Mutating a minibinder against a bacterial 4Fe-4S domain-containing protein

The target was a bacterial 4Fe-4S domain-containing protein.

Target sequence: MLVDRVHLNLVNIEWMPTSTKFNAIIDLQPDIGDLLPYLATEIRGCTYFHGTNELNYMERGHIIAIRPKQITVTALQDEAEARQVCEELKRMINGVHDRRDSITPTWRKQARVGPLTVYRELPQTNCGECGEPTCMAFAARVVSREMPASHCGPLLLQEYESNRERLWVILEQAEYDVE

Starting binder: NIPPENAKVWMNVEYLPGGIVIVRIGHEGRIEEQIINLGKLSLADPEYRERVEDILDRIIIEVVKNTEDMEIIKELEKLPDYRFDIIDAEKAAQ

In silico complex, binder last:
Amino acid sequence: MLVDRVHLNLVNIEWMPTSTKFNAIIDLQPDIGDLLPYLATEIRGCTYFHGTNELNYMERGHIIAIRPKQITVTALQDEAEARQVCEELKRMINGVHDRRDSITPTWRKQARVGPLTVYRELPQTNCGECGEPTCMAFAARVVSREMPASHCGPLLLQEYESNRERLWVILEQAEYDVE
Amino acid sequence: NIPPENAKVWMNVEYLPGGIVIVRIGHEGRIEEQIINLGKLSLADPEYRERVEDILDRIIIEVVKNTEDMEIIKELEKLPDYRFDIIDAEKAAQ
């Protein structure tokens, strides 16, 4: 087991003191830097450049950054969620480590989709049909893997067929679920 | 190219030598500043722009996820062209 014990520190979001959410800093005892190219193969939609020694991706509304001795996770509701995500990360990392001989490492990957890329294809009417107050908020939810792009009802209409077709290609290439 | 100080929300990205990026978010007289170190990447590195755009995407997502202030979210919608101008100005530093 490569990662066994970790130090988990929850921090308030300093620049938004009214936020009810937390970020987590997870300090690793081992240096996992040599594993990052293997994680880059296994983690869908991540960004990894070997020279920067950091891997980034998004999962269930969290932004996750994996570094050789530290992981950061954003947008956690409370300590219970932070501990659950931390255990999921440990299992994923240890699983990749155990299987590393069967994994072809990836030294450069940019499969991530940004919120502005999604926003450009949206109707930008801020109609609220998706449950989000603005199209930008919806775009952020899509890229953080909280909801599919198909929740924008107007985007499904014939009027937006070209936007939808371009967006679906982009999202499919980054392994997003569009439905 | 910082918006007027009386703007409800503005965002500024400043790029410094050594891979240092300063991101400022201003909201009704408050200024939050984040300093991000890109390590040994340089402006000549072909991956520099991709790494900078990744950081900006993270900041936008964090702002949208960590505020319930609709004025902040609405002002972010108004800034994408302005923010793109800031990013593109870095190409001239090459």
């Amino acid at each position: 087991m490569l990662v066994d014990r970790v130090h988990l520190n929850l921090v308030n979001i300093e620049w938004m003191p009214t936020s009810t959410k937390f970020n987590a800093i997870i300090d690793l005892q081992p240096d996992i830097g040599d594993l990052l190219p293997y994680l880059a193969t296994e983690i869908r939609g991540c960004t990894y450049f070997h020279g920067t020694n950091e891997l980034n991706y998004m999962e269930r509304g969290h932004i996750i950054a994996i570094r050789p001795k530290q992981i950061t996770v954003t947008a956690l509701q409370d300590e219970a969620e932070a501990r659950q995500v931390c255990e999921e990360l440990k299992r994923m990392i240890n699983g990749v480590h155990d299987r590393r001989d069967s994994i072809t490492p990836t030294w450069r990957k940019q499969a991530r989709v940004g919120p502005l890329t999604v926003y450009r294809e949206l109707p930008q009417t801020n109609c609220g049909e998706c449950g989000e107050p603005t199209c930008m908020a919806f775009a952020a939810r899509v890229v953080s893997r909280e909801m599919p792009a198909s929740h924008c009802g107007p985007l499904l209409l014939q009027e937006y067929e070209s936007n939808r077709e371009r967006l679906w290609v982009i999202l499919e290439q980054a392994e997003y679920d569009v439905e | 190219n910082i918006p007027p100080e009386n703007a409800k929300v503005w965002m500024n990205v400043e790029y410094l030598p050594g891979g240092i990026v300063i991101v400022r978010i201003g909201h009704e007289g408050r200024i939050e500043e984040q300093i991000i170190n890109l390590g040994k990447l340089s402006l000549a590195d072909p991956e520099y722009r991709e790494r900078v755009e990744d950081i900006l995407d993270r900041i936008i997502i964090e702002v949208v996820k960590n505020t319930e202030d609709m004025e902040i979210i609405k002002e972010l919608e108004k800034l994408p062209d302005y923010r793109f101008d800031i990013i593109d100005a870095e190409k001239a530093a090459q």

All structures and effects here were predicted by computation, and none was measured.

The first mutant combined Ile61→Phe, Asn66→Tyr and Phe84→Tyr. In the binder's first helix, Ile61 lay against target Met58, Pro115, Ala140 and Val143, while Asn66 grazed target Met16, Ser19 and Lys21. Loop residue Phe84 had no lasting contact. Predicted affinity dropped sharply relative to the starting design, and the mutant could not be placed reliably. Phenylalanine may have been too bulky for the hydrophobic patch, though the tyrosines could also have contributed.

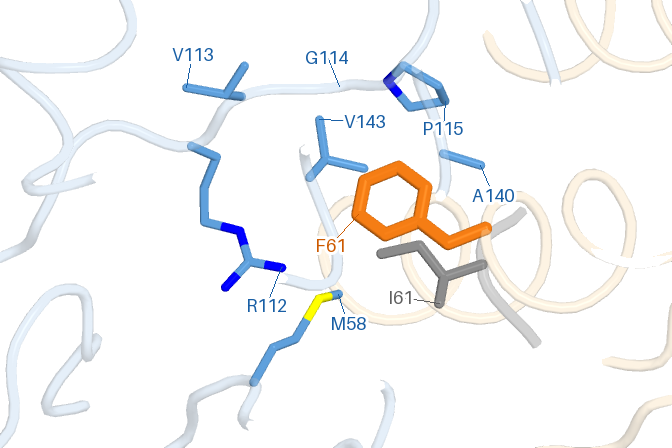
Ile61→Phe near target Met58, Pro115, Ala140 and Val143, with the old side chain gray, the new one orange and target residues blue. Dashes in these pictures mark polar contacts in a single prediction; the discussion ignores those that don't recur across predictions.

Asp57→Glu lengthened a first-helix side chain that rested on target Gly114 and Pro115. Predicted association was on par with the parent sequence, meaning the best design so far, which was kept. The pose shifted, and Glu57 only brushed those residues and target Arg112. Contacts gained elsewhere may have offset the looser fit.

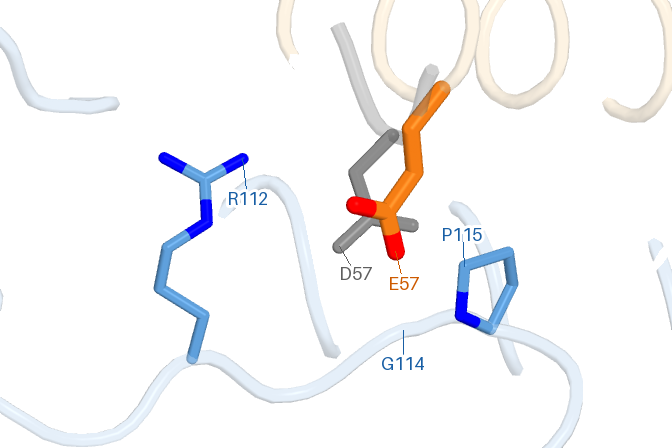
Asp57→Glu with target Arg112, Gly114 and Pro115.

Glu77→Arg reversed a charge in the second helix, where the glutamate lay against target Tyr119 and Met136. The computed verdict was detrimental. No dependable pose emerged, so I can only infer that this spot preferred glutamate's size or charge.

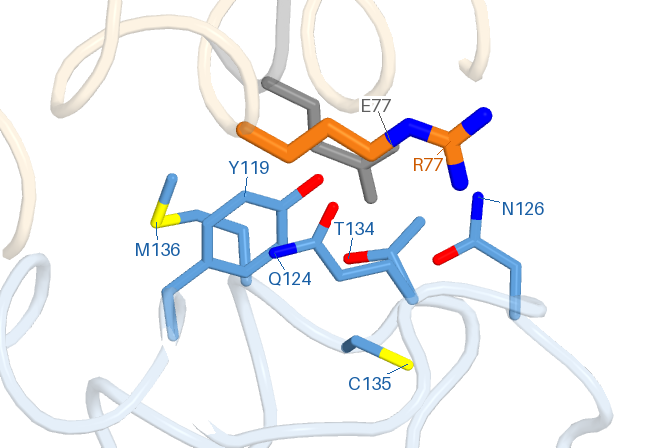
Arg77 of Glu77→Arg overlaid on the earlier pose, near target Tyr119 and Met136.

Next came Ile25→Phe, Glu47→Met, Asp57→Phe and Thr67→Ile. Glu47, in the first helix, touched target Phe49, and Asp57 touched target Gly114 and Pro115; the other two had no regular partners. Predicted binding suffered, and the placement was uncertain. Replacing two interface acids with hydrophobic groups was a plausible cause, but neither change was tested alone.

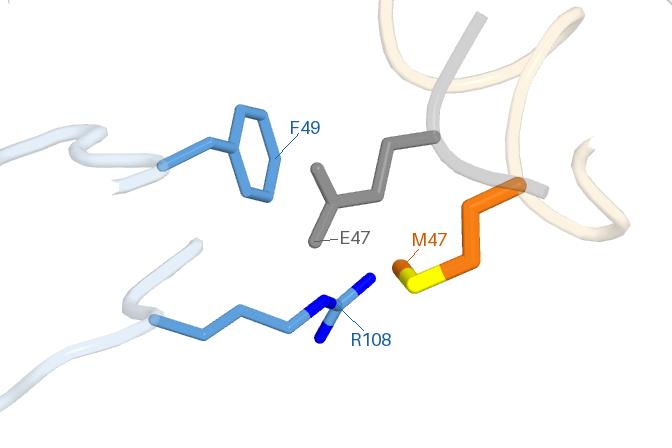
Glu47→Met overlaid on the earlier pose, near target Phe49 and Arg108.

Consider Arg51→Thr, Ile60→Gln and Glu77→Ala. In the first helix, Arg51 lay on target Phe49 and formed a salt bridge with target Glu54, while Ile60 covered target Pro115. Glu77 met target Tyr119 and Met136. Predicted affinity was greatly lowered, with no trustworthy pose. Removing a charge pair, making a hydrophobic contact polar and truncating a side chain probably weakened several sites at once.

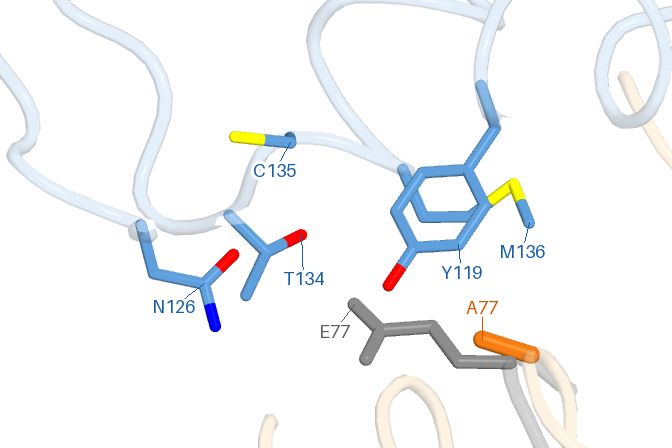
Glu77→Ala with target Tyr119 and Met136.

Lys65→Gln removed a charge late in the first helix. The lysine had hydrogen-bonded to target Ser144 and paired with target Glu146, but also sat near the positive target Arg141. Association was predicted to be favored, and this mutant became the parent sequence. In a shifted pose, Gln65 hydrogen-bonded through its backbone to target Lys21 and also bonded to the backbone of target Gly61. Relief from repulsion and the new bonds apparently outweighed the lost salt bridges, which included binder Arg51's.

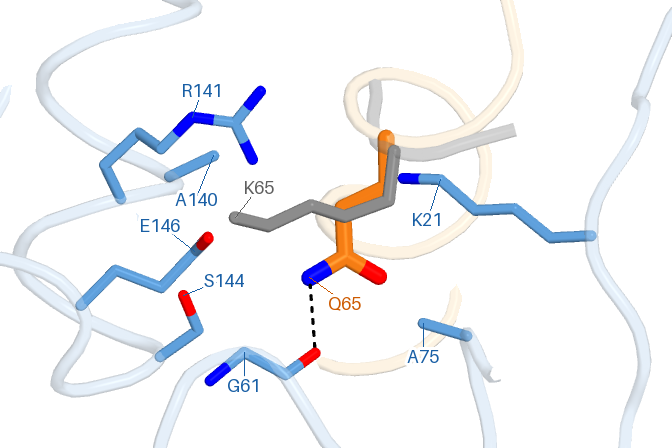
Lys65→Gln with target Lys21, Gly61, Arg141, Ser144 and Glu146.

Another mutant carried Arg30→Lys, Arg51→Asn, Glu77→Tyr and Tyr82→Met. Arg30, on the third strand, lay against target Trp15 and Pro17, Arg51 against target Phe49 and Thr52, and Glu77 against target Tyr119 and Met136. Tyr82 had no stable contact. The set was computed to be detrimental and gave no reliable pose. Since replacing Glu77 alone had already hurt, that position was a reasonable suspect.

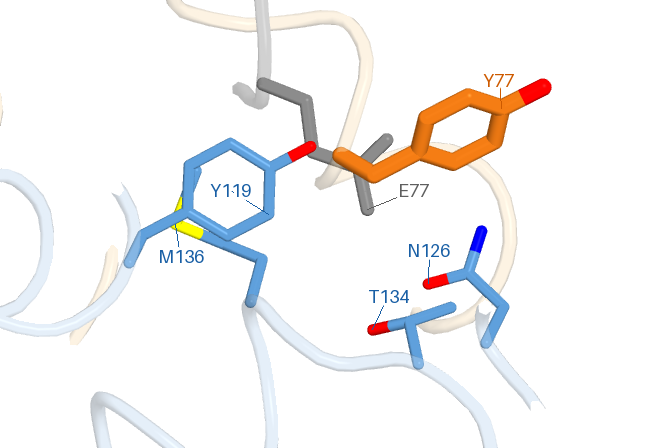
Glu77→Tyr with target Tyr119 and Met136.

Arg30→Gly, Ile31→Thr and Glu32→Met rewrote part of the third strand. Arg30 had touched target Trp15 and Pro17, Glu32 had touched that same tryptophan, and Ile31 had no steady partner. Predicted binding improved, and all three were carried forward. Met32 rested on target Trp15, which Gly30 and Thr31 only skimmed and binder Asn66 now reached too. Methionine plausibly suited the aromatic ring better than a carboxylate did, although its contribution was not isolated.

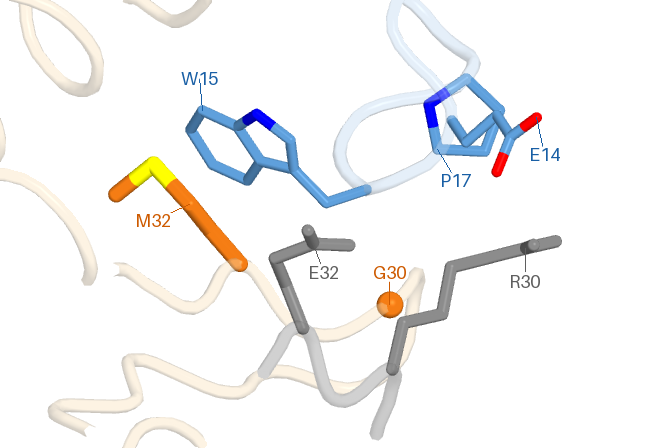
Arg30→Gly and Glu32→Met with target Trp15 and Pro17.

Arg83→Lys altered a loop residue with no persistent target contact. Predicted affinity was neither raised nor lowered, so the parent sequence stayed. Lys83 sat near the like-charged target Arg120, while binder Glu53 gained a salt bridge to that arginine. These effects may have canceled, or the position may have mattered little.

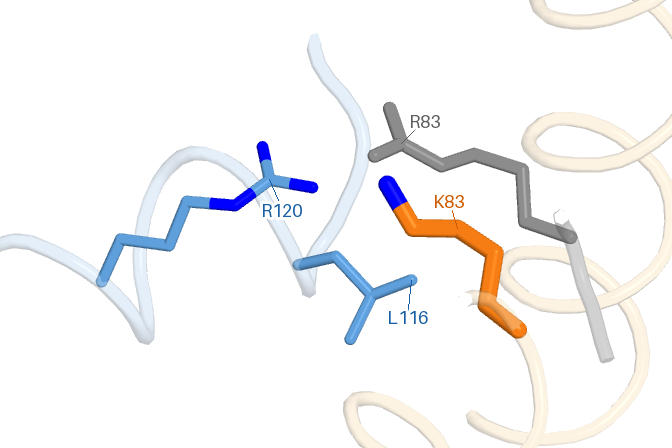
Arg83→Lys with target Leu116 and Arg120.

Arg51→Lys, Asp57→Ser, Ile61→Leu and Ile72→Val came together. Arg51 had touched target Phe49, and Asp57 by now paired with target Arg112 beside Gly114 and Pro115. Ile61 occupied its hydrophobic patch, and Ile72 grazed target Met16. Predicted association was disfavored relative to the parent sequence. Leu61 still filled the patch, but Lys51 and Val72 lost contact and Ser57 kept only target Pro115. The losses at 51 and 57 therefore seemed likelier causes than the leucine.

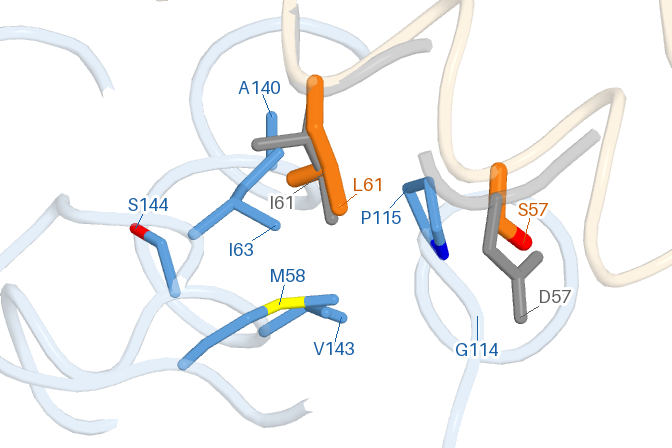
Ile61→Leu and Asp57→Ser with target Met58, Ile63, Pro115 and Val143.

The next set was Ile25→Leu, Arg58→Lys, Pro80→Lys and Ile86→Pro. Arg58, in the first helix, paired with target Glu54 and touched target Asn56, but lay near target Arg67. Pro80, in the second helix, touched target Leu116; the isoleucines had no regular contacts. The computed verdict was beneficial, making this the parent sequence. Lys58 kept its partners, added target Ile63 and escaped the neighboring positive charge. Lys80 lay along target Tyr119 and made a backbone hydrogen bond with target Arg120, while Leu25 and Pro86 stayed off the interface. Either lysine could have helped, as could a new hydrogen bond from binder Glu47 to the target Gly51 backbone.

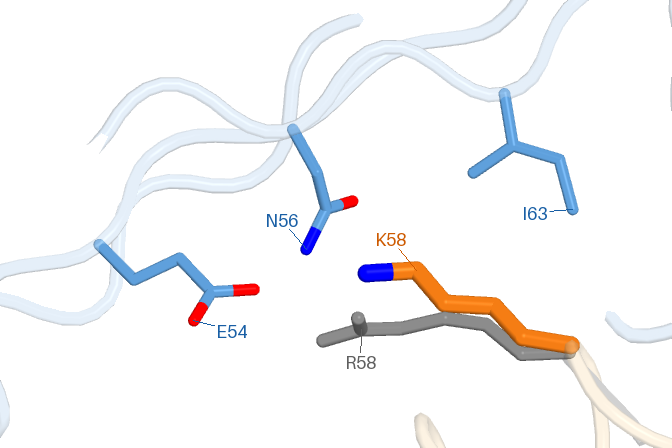
Arg58→Lys with target Glu54, Asn56 and Ile63.

Leu25→Ile and Gln65→Lys restored two original residues, alongside Glu62→Arg and Met70→Pro. Leu25 had no lasting contact, and Gln65 bonded to target Lys21 and Gly61. Glu62, in the first helix, lay on target Trp15 and Thr74 and hydrogen-bonded to target Asn23. Met70, in the second, covered target Pro133 and Thr134. Predicted binding suffered badly. Arg62 and Pro70 made only glancing contacts, and Lys65 returned to target Glu146 and the repulsive Arg141. That echoed the earlier preference for glutamine, though the other losses probably added to it.

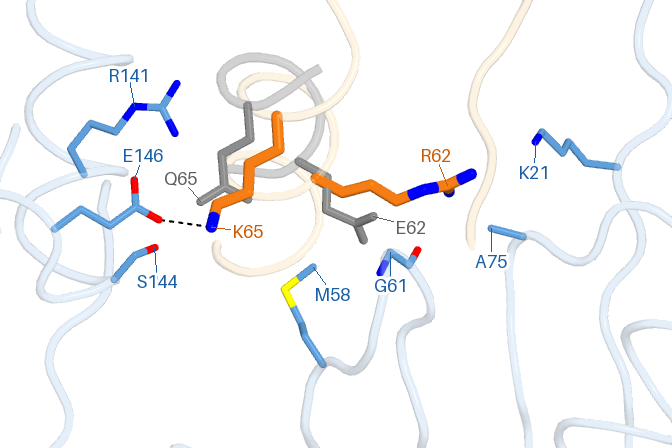
Gln65→Lys and Glu62→Arg, with the old binder overlaid on the new pose, near target Lys21, Gly61, Arg141 and Glu146.

Now take His27→Leu, Glu47→Lys and Glu77→His. His27, on the second strand, bonded to the target Trp15 backbone and touched target Met16. Glu47 lay on target Phe49 and hydrogen-bonded to target Gly51 and Thr52, while Glu77 bonded to target Tyr119. Predicted affinity fell steeply. The pose moved and none of the replacements held a contact, suggesting that these separate polar anchors had helped position the binder.

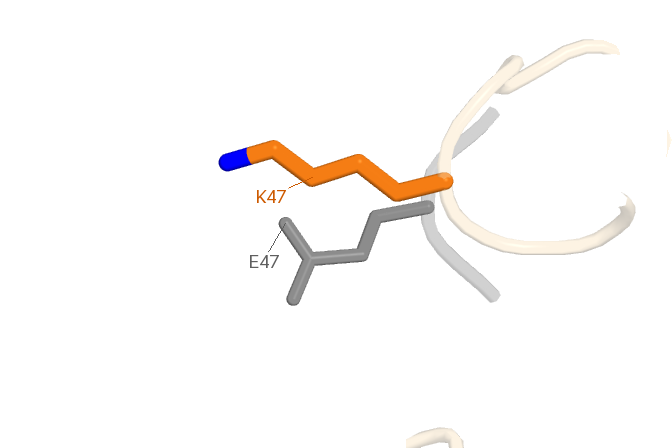
Glu47→Lys, with the old binder overlaid on the new pose.

Met32→Tyr, Asp54→Glu, Ile72→Thr and Leu79→Met followed. Met32 rested on target Trp15. Binder Asp54, in the first helix, touched target Phe49 and Arg112 and bonded to target Asn56, despite the nearby target Glu54. Ile72 and Leu79 brushed target Met16 and Leu116, respectively. Association was predicted to be strongly disfavored. Tyr32 and Met79 kept their contacts and Thr72 lost its light one, while the new glutamate retained only target Arg112. Its extra length may have spoiled a close polar fit.

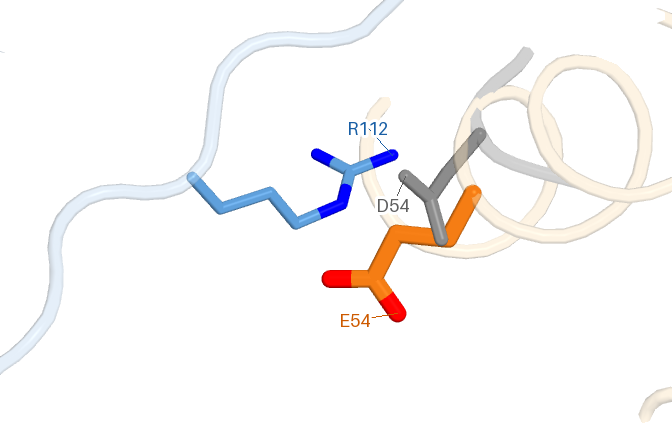
Asp54→Glu with target Arg112.

In the Met32→Arg, Gln34→Tyr and Glu62→Leu mutant, two changes hit residues that lay on target Trp15, with Glu62 also bonding to target Asn23. Gln34, on the third strand, had no steady partner. The computed effect was highly detrimental. In a shifted pose, Tyr34 reached target Trp15, but Arg32 moved to target Pro17 and Leu62 to target Met58, Gly61 and Ile63. Binder His27 also lost its contacts. The new packing apparently could not replace the original arrangement around the tryptophan.

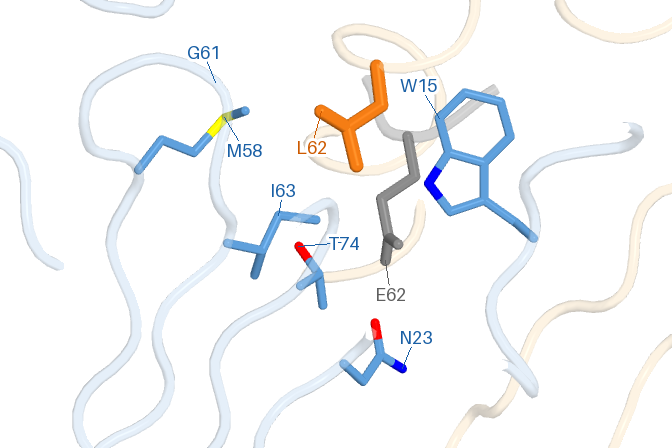
Glu62→Leu with target Trp15, Asn23, Met58 and Ile63.

Gly30→Leu, Glu53→Asn and Glu62→Met were tried together. Gly30 skimmed target Trp15, Glu53 in the first helix formed a salt bridge with target Arg112, and Glu62 bonded to target Asn23. Predicted binding suffered heavily. Leu30 touched target Pro17 and Met62 lay on target Trp15 and Ile63, but Asn53 made no stable contact. Like arginine and leucine at 62, methionine gave up the hydrogen bond, which probably contributed along with the lost salt bridge.

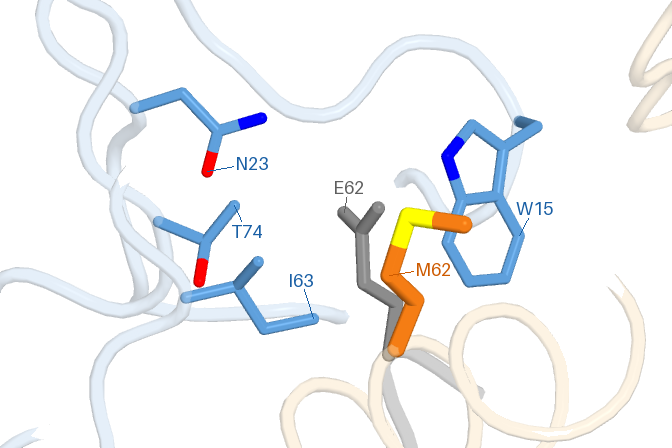
Glu62→Met with target Trp15, Asn23, Ile63 and Thr74.

Glu53→Pro changed only the helical residue paired with target Arg112. Predicted affinity was lowered. Pro53 held no target contact, and binder Leu41 and Glu47 lost contacts as well. The missing charge would fit both this and the asparagine mutant, although proline could also have distorted the helix.

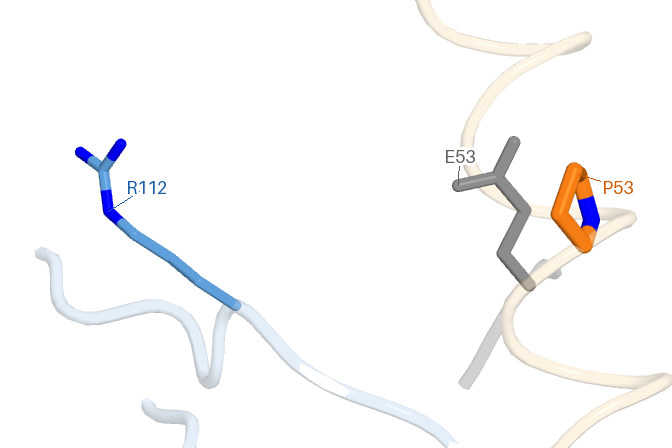
Glu53→Pro with target Arg112.

Another combination was Gly30→Val, Glu50→Gln, Lys58→Ser and Lys80→Asn. Gly30 lay near target Trp15, and Glu50, in the first helix, paired with target Arg108 and bonded to target Gln110. Lys58 paired with target Glu54, and Lys80 met target Tyr119 and Arg120. Predicted association was far less favorable. Val30 touched target Trp15, Gln50 kept its hydrogen bond, Ser58 bonded to target Arg112 and Asn80 lay on target Leu116 and Tyr119. However, the salt bridges at 50 and 58 and the backbone bond at 80 were gone, and the neutral replacements seemingly could not compensate.

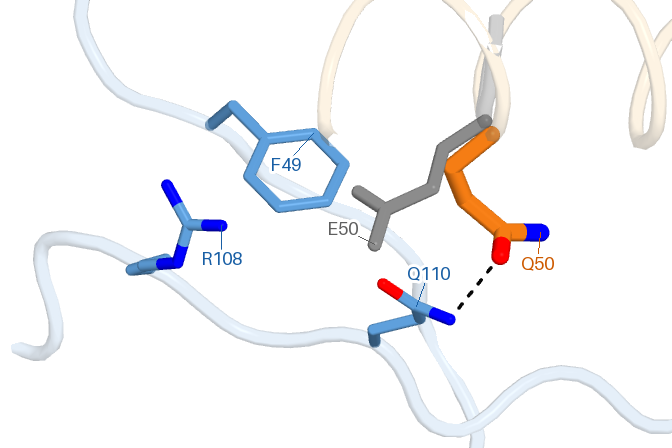
Glu50→Gln with target Phe49, Arg108 and Gln110.

The best design overall combined Lys65→Gln, the third-strand set (Arg30→Gly, Ile31→Thr, Glu32→Met), and Ile25→Leu, Arg58→Lys, Pro80→Lys and Ile86→Pro. It was predicted to bind far better than the starting design, with a confidently modelled interface.

Final sequence: NIPPENAKVWMNVEYLPGGIVIVRLGHEGGTMEQIINLGKLSLADPEYRERVEDILDKIIIEVVQNTEDMEIIKELEKLKDYRFDPIDAEKAAQ

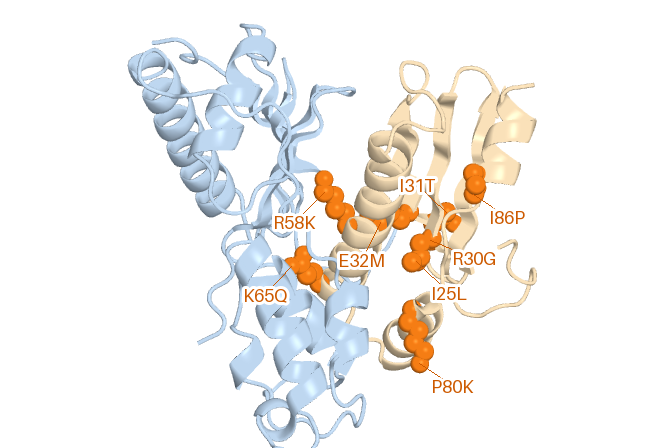
The final complex, with the target pale blue, the binder pale orange and side chains that differ from the start as orange spheres.

Taken together, the predictions favored a first helix with a hydrophobic core of contacts: binder Ile60, Ile61 and Val64 against the target surface formed by Ile63, Pro115, Leu116, Ala140 and Val143. Around it they favored acids at binder positions 50, 53 and 57 facing target Arg108 and Arg112, and basic Arg51 and Lys58 facing target Glu54. Hydrogen bonds came from binder Glu47, the short Asp54, Glu62 and a neutral Gln65. Binder His27 and Met32 held target Trp15, while Glu77 and Lys80 held target Tyr119.

Single mutations gave the clearest warnings, against lysine at 65, arginine at 77 and proline at 53. The combined mutants argued more tentatively against aromatic bulk at 61, removing salt bridges, and replacing the hydrogen-bonding glutamates at 47 and 62 with hydrophobic or positive side chains.